Client: My target is the cellobiose-specific IIA component of a PTS system from Bacillota: MKDLELISFQIISAVGSARSLYIEAIQEAKNKNFKRAKSLVEEGSSQFIEGHRAHTKLIQEEANINDISINLLLVHAEDQLMSVDTFKIIAEEFIEIYEKLDYKEIL

My starting binder is a nanobody, numbered sequentially along its chain: QLQLVESGGGLVQAGGSLRLSCTASGSSNAMGWFRQGPGKEREFVAVIVTADGSTYYVDSVKGRFTISRDNAKNTLYLQMNSLKSEDTAVYYCAALVYEDGQFLDYWGKGTRVTVSS

Folding the sequences together gives this model.
Amino acid sequence: MKDLELISFQIISAVGSARSLYIEAIQEAKNKNFKRAKSLVEEGSSQFIEGHRAHTKLIQEEANINDISINLLLVHAEDQLMSVDTFKIIAEEFIEIYEKLDYKEIL
Amino acid sequence: QLQLVESGGGLVQAGGSLRLSCTASGSSNAMGWFRQGPGKEREFVAVIVTADGSTYYVDSVKGRFTISRDNAKNTLYLQMNSLKSEDTAVYYCAALVYEDGQFLDYWGKGTRVTVSS
């Protein structure tokens, strides 16, 4: 299946799911559920990797075809990919911060 | 196996409205509408992301079509207003599900929309 619109659909879906999982991970860490928070980041990262793979395939197809009839869907897909990398970094930092705060409270 | 069943297609005059429905047998990461006009390749119409409700439209339908989802019924809708002859196509419901480390796409059989002058 080489449909550029289908690939963009896959990217948007993967990124939206990953972003939601990263946001949920932060909430779980806030509630001291650190194992679940880390599991949610891992699941989000797995889905993001598949979206990134679809994006790489799209770039390879575009390089071979100069006629790009891609509209706003592709632009949104690329925006979402950039945004989600930031959300992963933020989620990982918040988990680390909440873990440190929890250890401090124990000591 | 996700099952998708479209309905609501038909014959309508230009300027008229139709509402398409797609009932899904389960949940998905995203759903959307695609269409294929006579002698044309399949093209994207609208997408909704399940997790956050984000929506995306092709330019030619912006302001005329609205995608929505009733999560309780696992049903996707496409409200089509101000229909034009160029909207004549078979409309397909599509869904993406993340399974076994990959995204799998599922497609309905389509529902025909004919817009007459």

Where does it sit?

Consultant: On a mostly helical surface. Binder A30, F34, V47 and L96 gather around target F9, while binder F44 and Y56 cover target L73. Binder D52 and R42 form salt bridges with target R19 and D3, respectively. All structures and binding outcomes here are computed, not measured.

Client: What does A51Y do? The alanine only grazes target G16, S17 and S20.

Consultant: Predicted binding is unchanged from the parent, meaning the best design so far. The tyrosine lies against target S17 and S20, but covering these small polar residues apparently adds little. The parent stays.

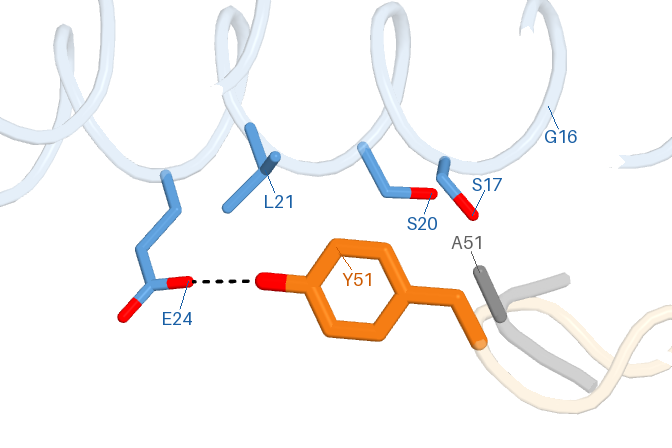
A51Y near target S17 and S20, with the old side chain gray, the new one orange and target residues blue. Dashes in these pictures mark polar contacts in a single prediction; a bond that most other predictions lack is treated as absent in the text.

Client: And V47Y? The valine rests against target F9.

Consultant: That design ranks worse, and the model cannot place it reliably. An aromatic ring may be too large for the space beside target F9.

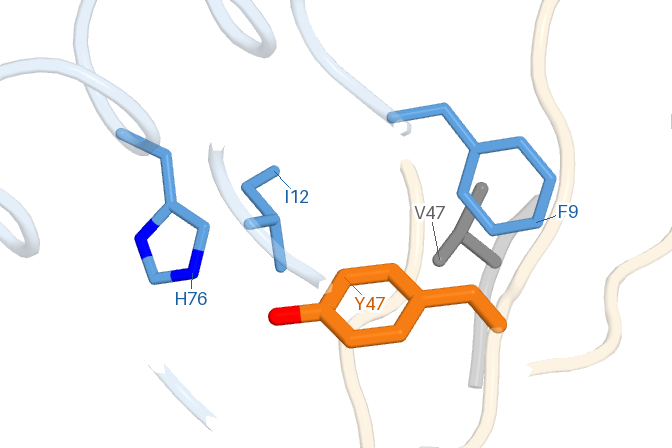
V47Y beside target F9, I12 and H76.

Client: What about F103W+D105E? Binder F103 contacts target S13, A14 and E50, and binder D105 touches target L6.

Consultant: It scores level with the parent, so neither mutation is kept. The tryptophan meets target A14, S17, Q47 and E50, hydrogen bonding to the Q47 backbone, and the glutamate bonds to target Q10. Binder N29 and Y98 lose hydrogen bonds, so gains and losses may cancel.

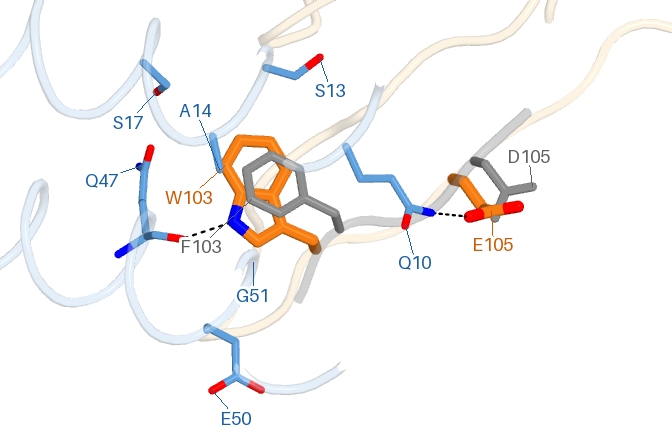
F103W+D105E with target Q10, A14, S17, Q47 and E50.

Client: Suppose that same phenylalanine changes alone, as F103M?

Consultant: Predicted affinity holds steady, and the parent stays. Methionine still touches target S13 and A14 but not E50, and binder Y98 loses its hydrogen bond to the target backbone. The ring seems dispensable here.

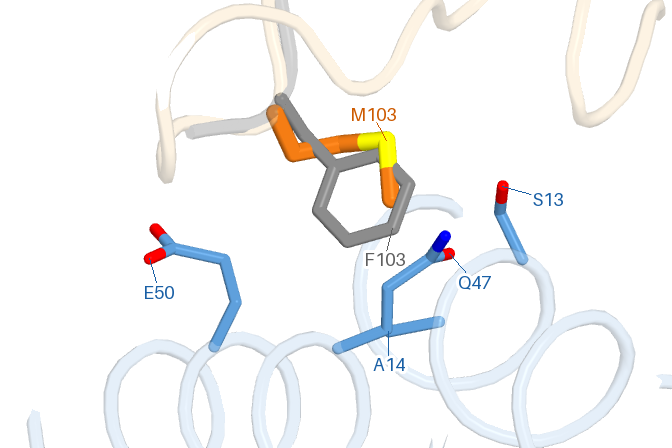
F103M near target S13, A14 and E50.

Client: How does L96F fare? The leucine sits against target F9 and Q10.

Consultant: It is far less likely to bind, by the model. No dependable arrangement emerges, so I can only infer that a broad, rigid ring crowds target F9.

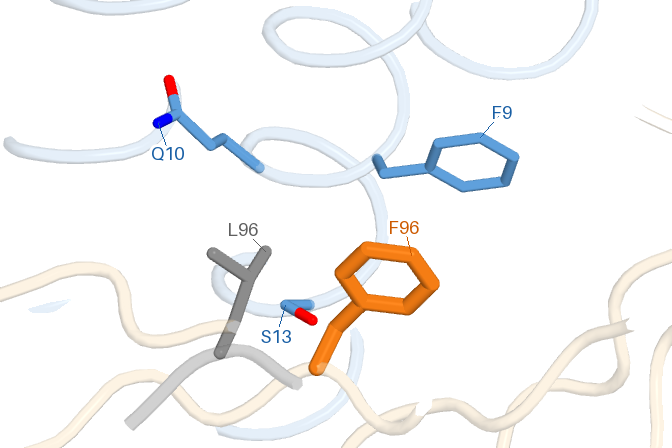
L96F beside target F9, Q10 and S13.

Client: What about A51R, at the alanine that skims target G16, S17 and S20?

Consultant: Predicted affinity rises, and this design becomes the parent. Arginine lies along target S20 and L21 and forms a salt bridge with target E24, although binder N29 loses its hydrogen bond to target S17. Its length and positive charge probably supply a pairing that tyrosine cannot.

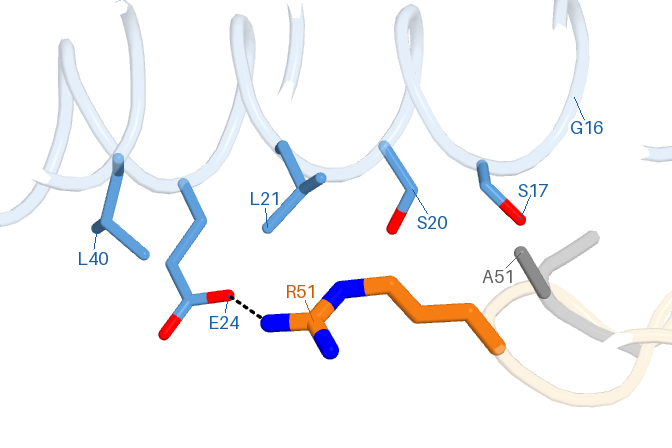
A51R with target S20, L21 and E24.

Client: And R51W, replacing that arginine against target S20, L21 and E24?

Consultant: It scores far below the parent and has no trustworthy placement. Tryptophan cannot make the salt bridge, and its bulk may also fit poorly. Arginine stays.

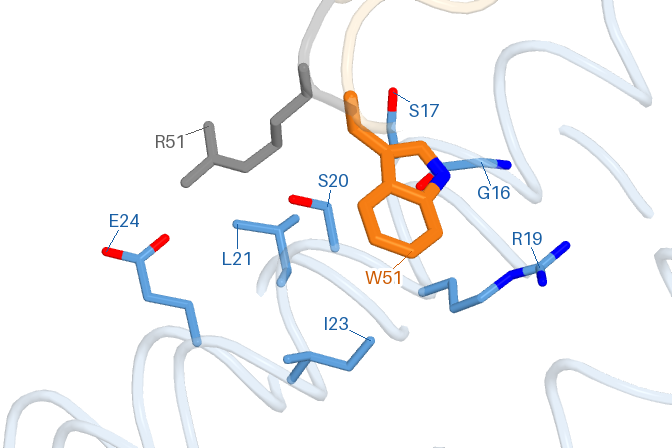
R51W near target S20, L21 and E24.

Client: What happens with D105I, where the aspartate touches target L6?

Consultant: Predicted binding is reduced. Isoleucine contacts target L6 and F9, binder W107 reaches target L6, and binder F44 gains contact with target F9 as binder A30 loses it. The added hydrophobic packing does not explain the decline.

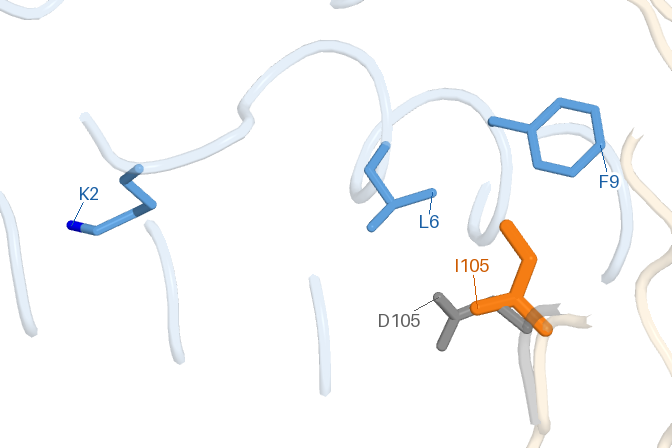
D105I beside target K2, L6 and F9.

Client: Binder A30 lies against target F9 and S13. How about A30Y?

Consultant: Predicted affinity falls sharply, and the model finds no convincing complex. The alanine probably sits too close to the helix to leave room for a ring.

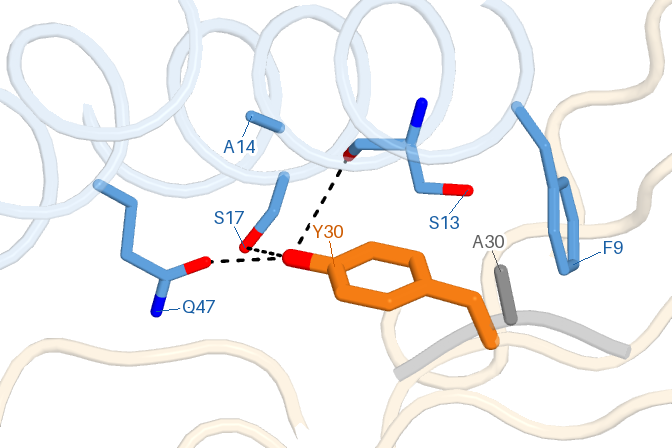
A30Y with target F9, S13 and S17.

Client: And V49I? The valine contacts target I12 and G16.

Consultant: This design ranks better and is the new parent. Isoleucine touches target S13 and G16. Binder N29 regains its bond to target S17, and binder F44 and D52 pick up target F9 and S20, respectively. Meanwhile binder A30 leaves target F9, and binder Y98 loses its backbone bond. Since glycine leaves a hollow on a helix, the extra carbon may help the binder settle over target G16.

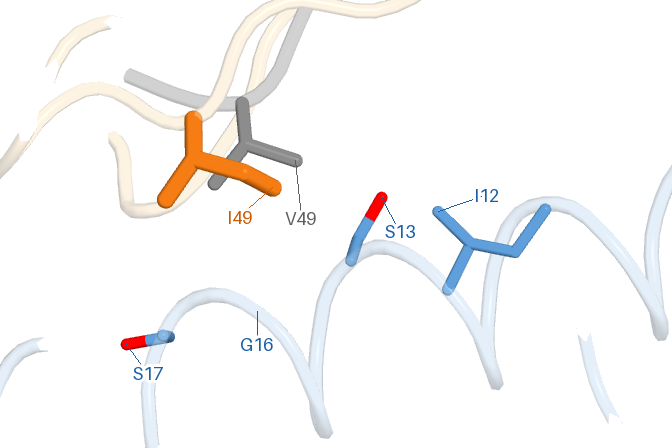
V49I near target I12, S13 and G16.

Client: What of T50I+R51A? Binder T50 has no consistent target contact, while binder R51 meets target S20, L21 and E24.

Consultant: Predicted binding is greatly reduced. The isoleucine finds no steady partner, and the alanine only brushes target S17 and S20. The salt bridges to target E24 and D3 both disappear, amid other shifts. Losing the arginine is a plausible cause, but a cost from T50I cannot be excluded.

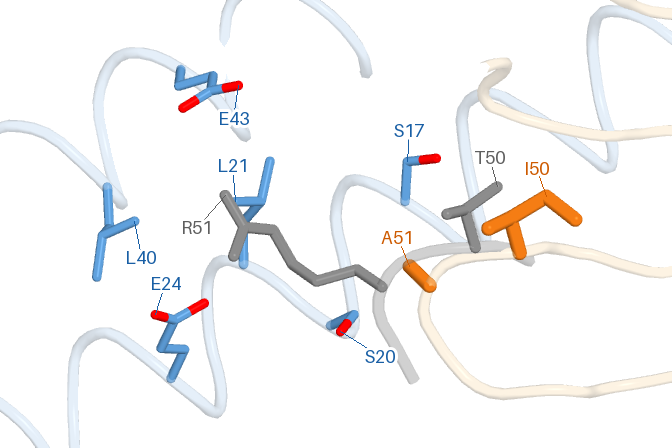
T50I+R51A with target S17, S20, L21 and E24.

Client: Consider G32L+F103E. The glycine hardly reaches target F9, and the phenylalanine now contacts target A14, Q47 and E50.

Consultant: The pair ranks far worse, with no reliable structure. Leucine might crowd target F9, or glutamate might be repelled by target E50. Their effects cannot be separated.

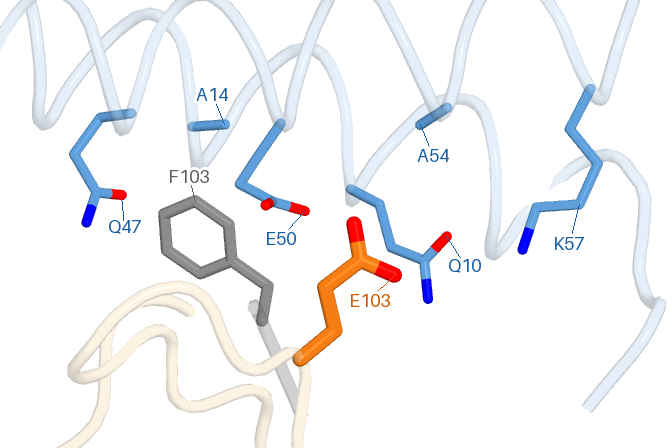
F103E near target A14, Q47 and E50.

Client: What does V47F do, at the valine touching target F9?

Consultant: It scores far below the parent. The ring contacts target F9 and I12, and binder Y98 gains hydrogen bonds, but binder N29, A30 and R42 lose their links to target S17, S13 and D3, respectively. With tyrosine also unfavorable, bulk here probably disturbs how the binder sits.

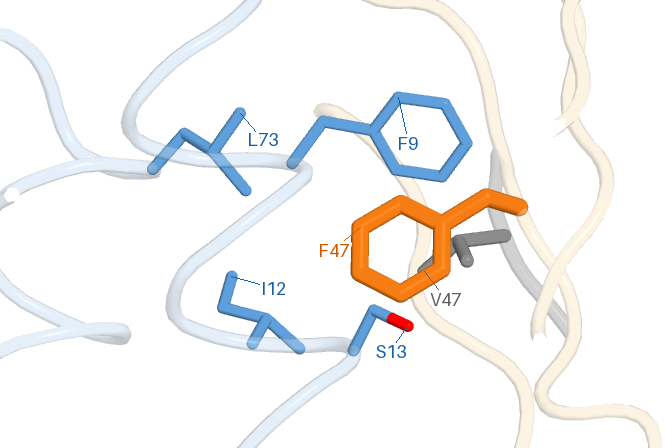
V47F beside target F9, I12 and S13.

Client: And L96E? That leucine now touches target F9, Q10 and S13.

Consultant: The design is more likely to bind, by the model, and takes over as parent. Glutamate touches the same residues, so the contacts do not explain the gain. Perhaps its flexible stem fits beside target F9 where a ring cannot, while its tip suits the polar neighbors.

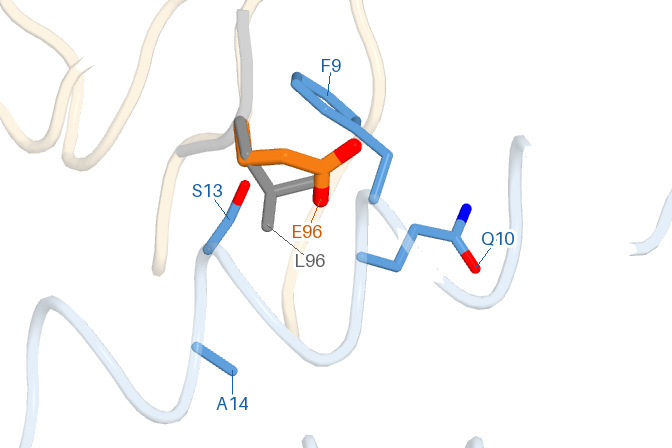
L96E with target F9, Q10 and S13.

Client: How about A30N+G101Y? The alanine rests on target S13, and the glycine just brushes target E50.

Consultant: Predicted affinity falls steeply, and the binder's placement is uncertain. Crowding at binder position 30 would agree with A30Y, but replacing the glycine could also distort its loop.

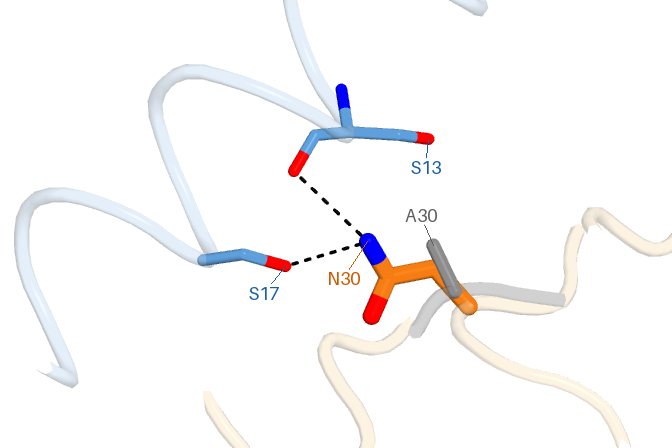
A30N near target S13 and S17.

Client: What about D52E? The aspartate forms a salt bridge with target R19 and touches target S20.

Consultant: It ranks far worse. Glutamate keeps the bridge but loses target S20. Binder I49 also loses target S13, while binder D105 gains target Q10. As the charge is the same, the longer side chain probably pairs with the arginine in a less favorable geometry.

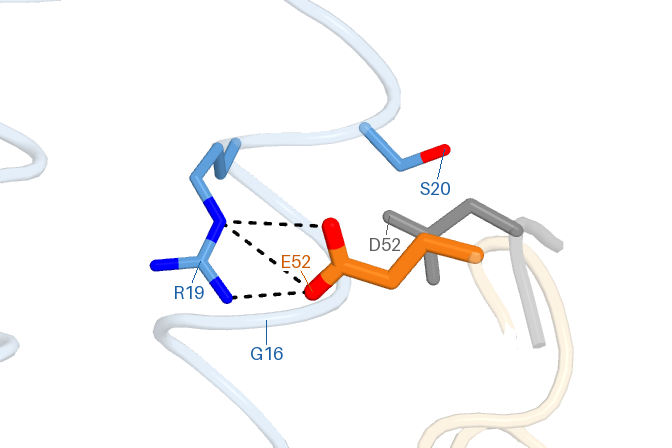
D52E beside target G16, R19 and S20.

Client: And N29Q+Y98F? The asparagine hydrogen bonds to target S17, and the tyrosine lies on target S46 and Q47.

Consultant: Predicted binding is improved, and both mutations are kept. Glutamine rests against target S17 without the hydrogen bond, and phenylalanine retains target S46 and Q47. The parent's tyrosine makes no hydrogen bond to the target, so its hydroxyl may be expendable, but neither mutation can be credited alone.

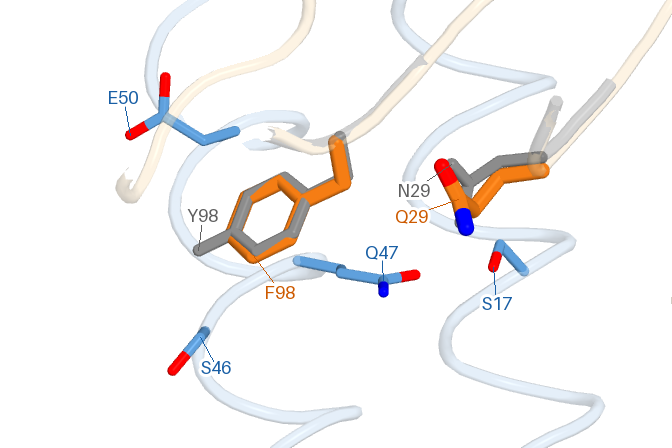
N29Q+Y98F with target S17, S46 and Q47.

Client: Which design is best overall?

Consultant: The one carrying N29Q+V49I+A51R+L96E+Y98F. It scores far above the start, and its interface is predicted with confidence: QLQLVESGGGLVQAGGSLRLSCTASGSSQAMGWFRQGPGKEREFVAVIITRDGSTYYVDSVKGRFTISRDNAKNTLYLQMNSLKSEDTAVYYCAAEVFEDGQFLDYWGKGTRVTVSS

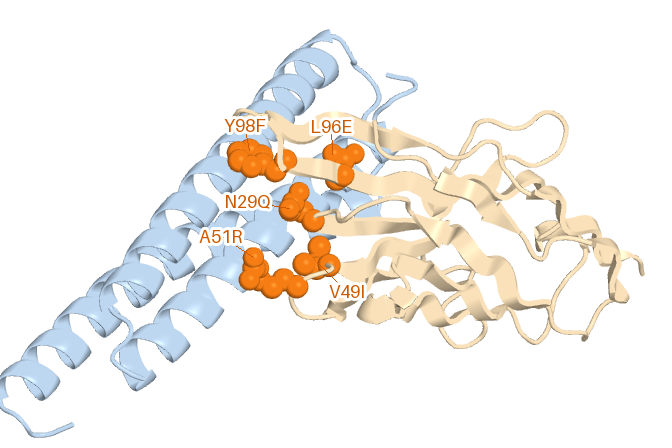
The whole final complex, with the target pale blue, the binder pale orange and side chains that differ from the start as orange spheres.

Client: So what does this target want from a binder?

Consultant: The predictions favor a close fit around target F9, supplied by binder F34, F44, V47, A94 and E96, with binder F44 and Y56 covering target L73. On the binder, they favor alanine at 30, valine at 47, isoleucine at 49 over target G16, and glutamate rather than leucine at 96.

Beyond that core, they favor charges with suitable reach: a long arginine at binder 51 for target E24, and a short aspartate at binder 52 for target R19. Binder Q29 and F98 are favored as a pair, against target S17, S46 and Q47, while binder 103 tolerates other large hydrophobic side chains.

They argue against aromatic rings at binder 30, 47 and 96, replacing binder R51, lengthening binder D52, and isoleucine at binder 105. Extra contact alone does not reliably raise predicted affinity on this surface.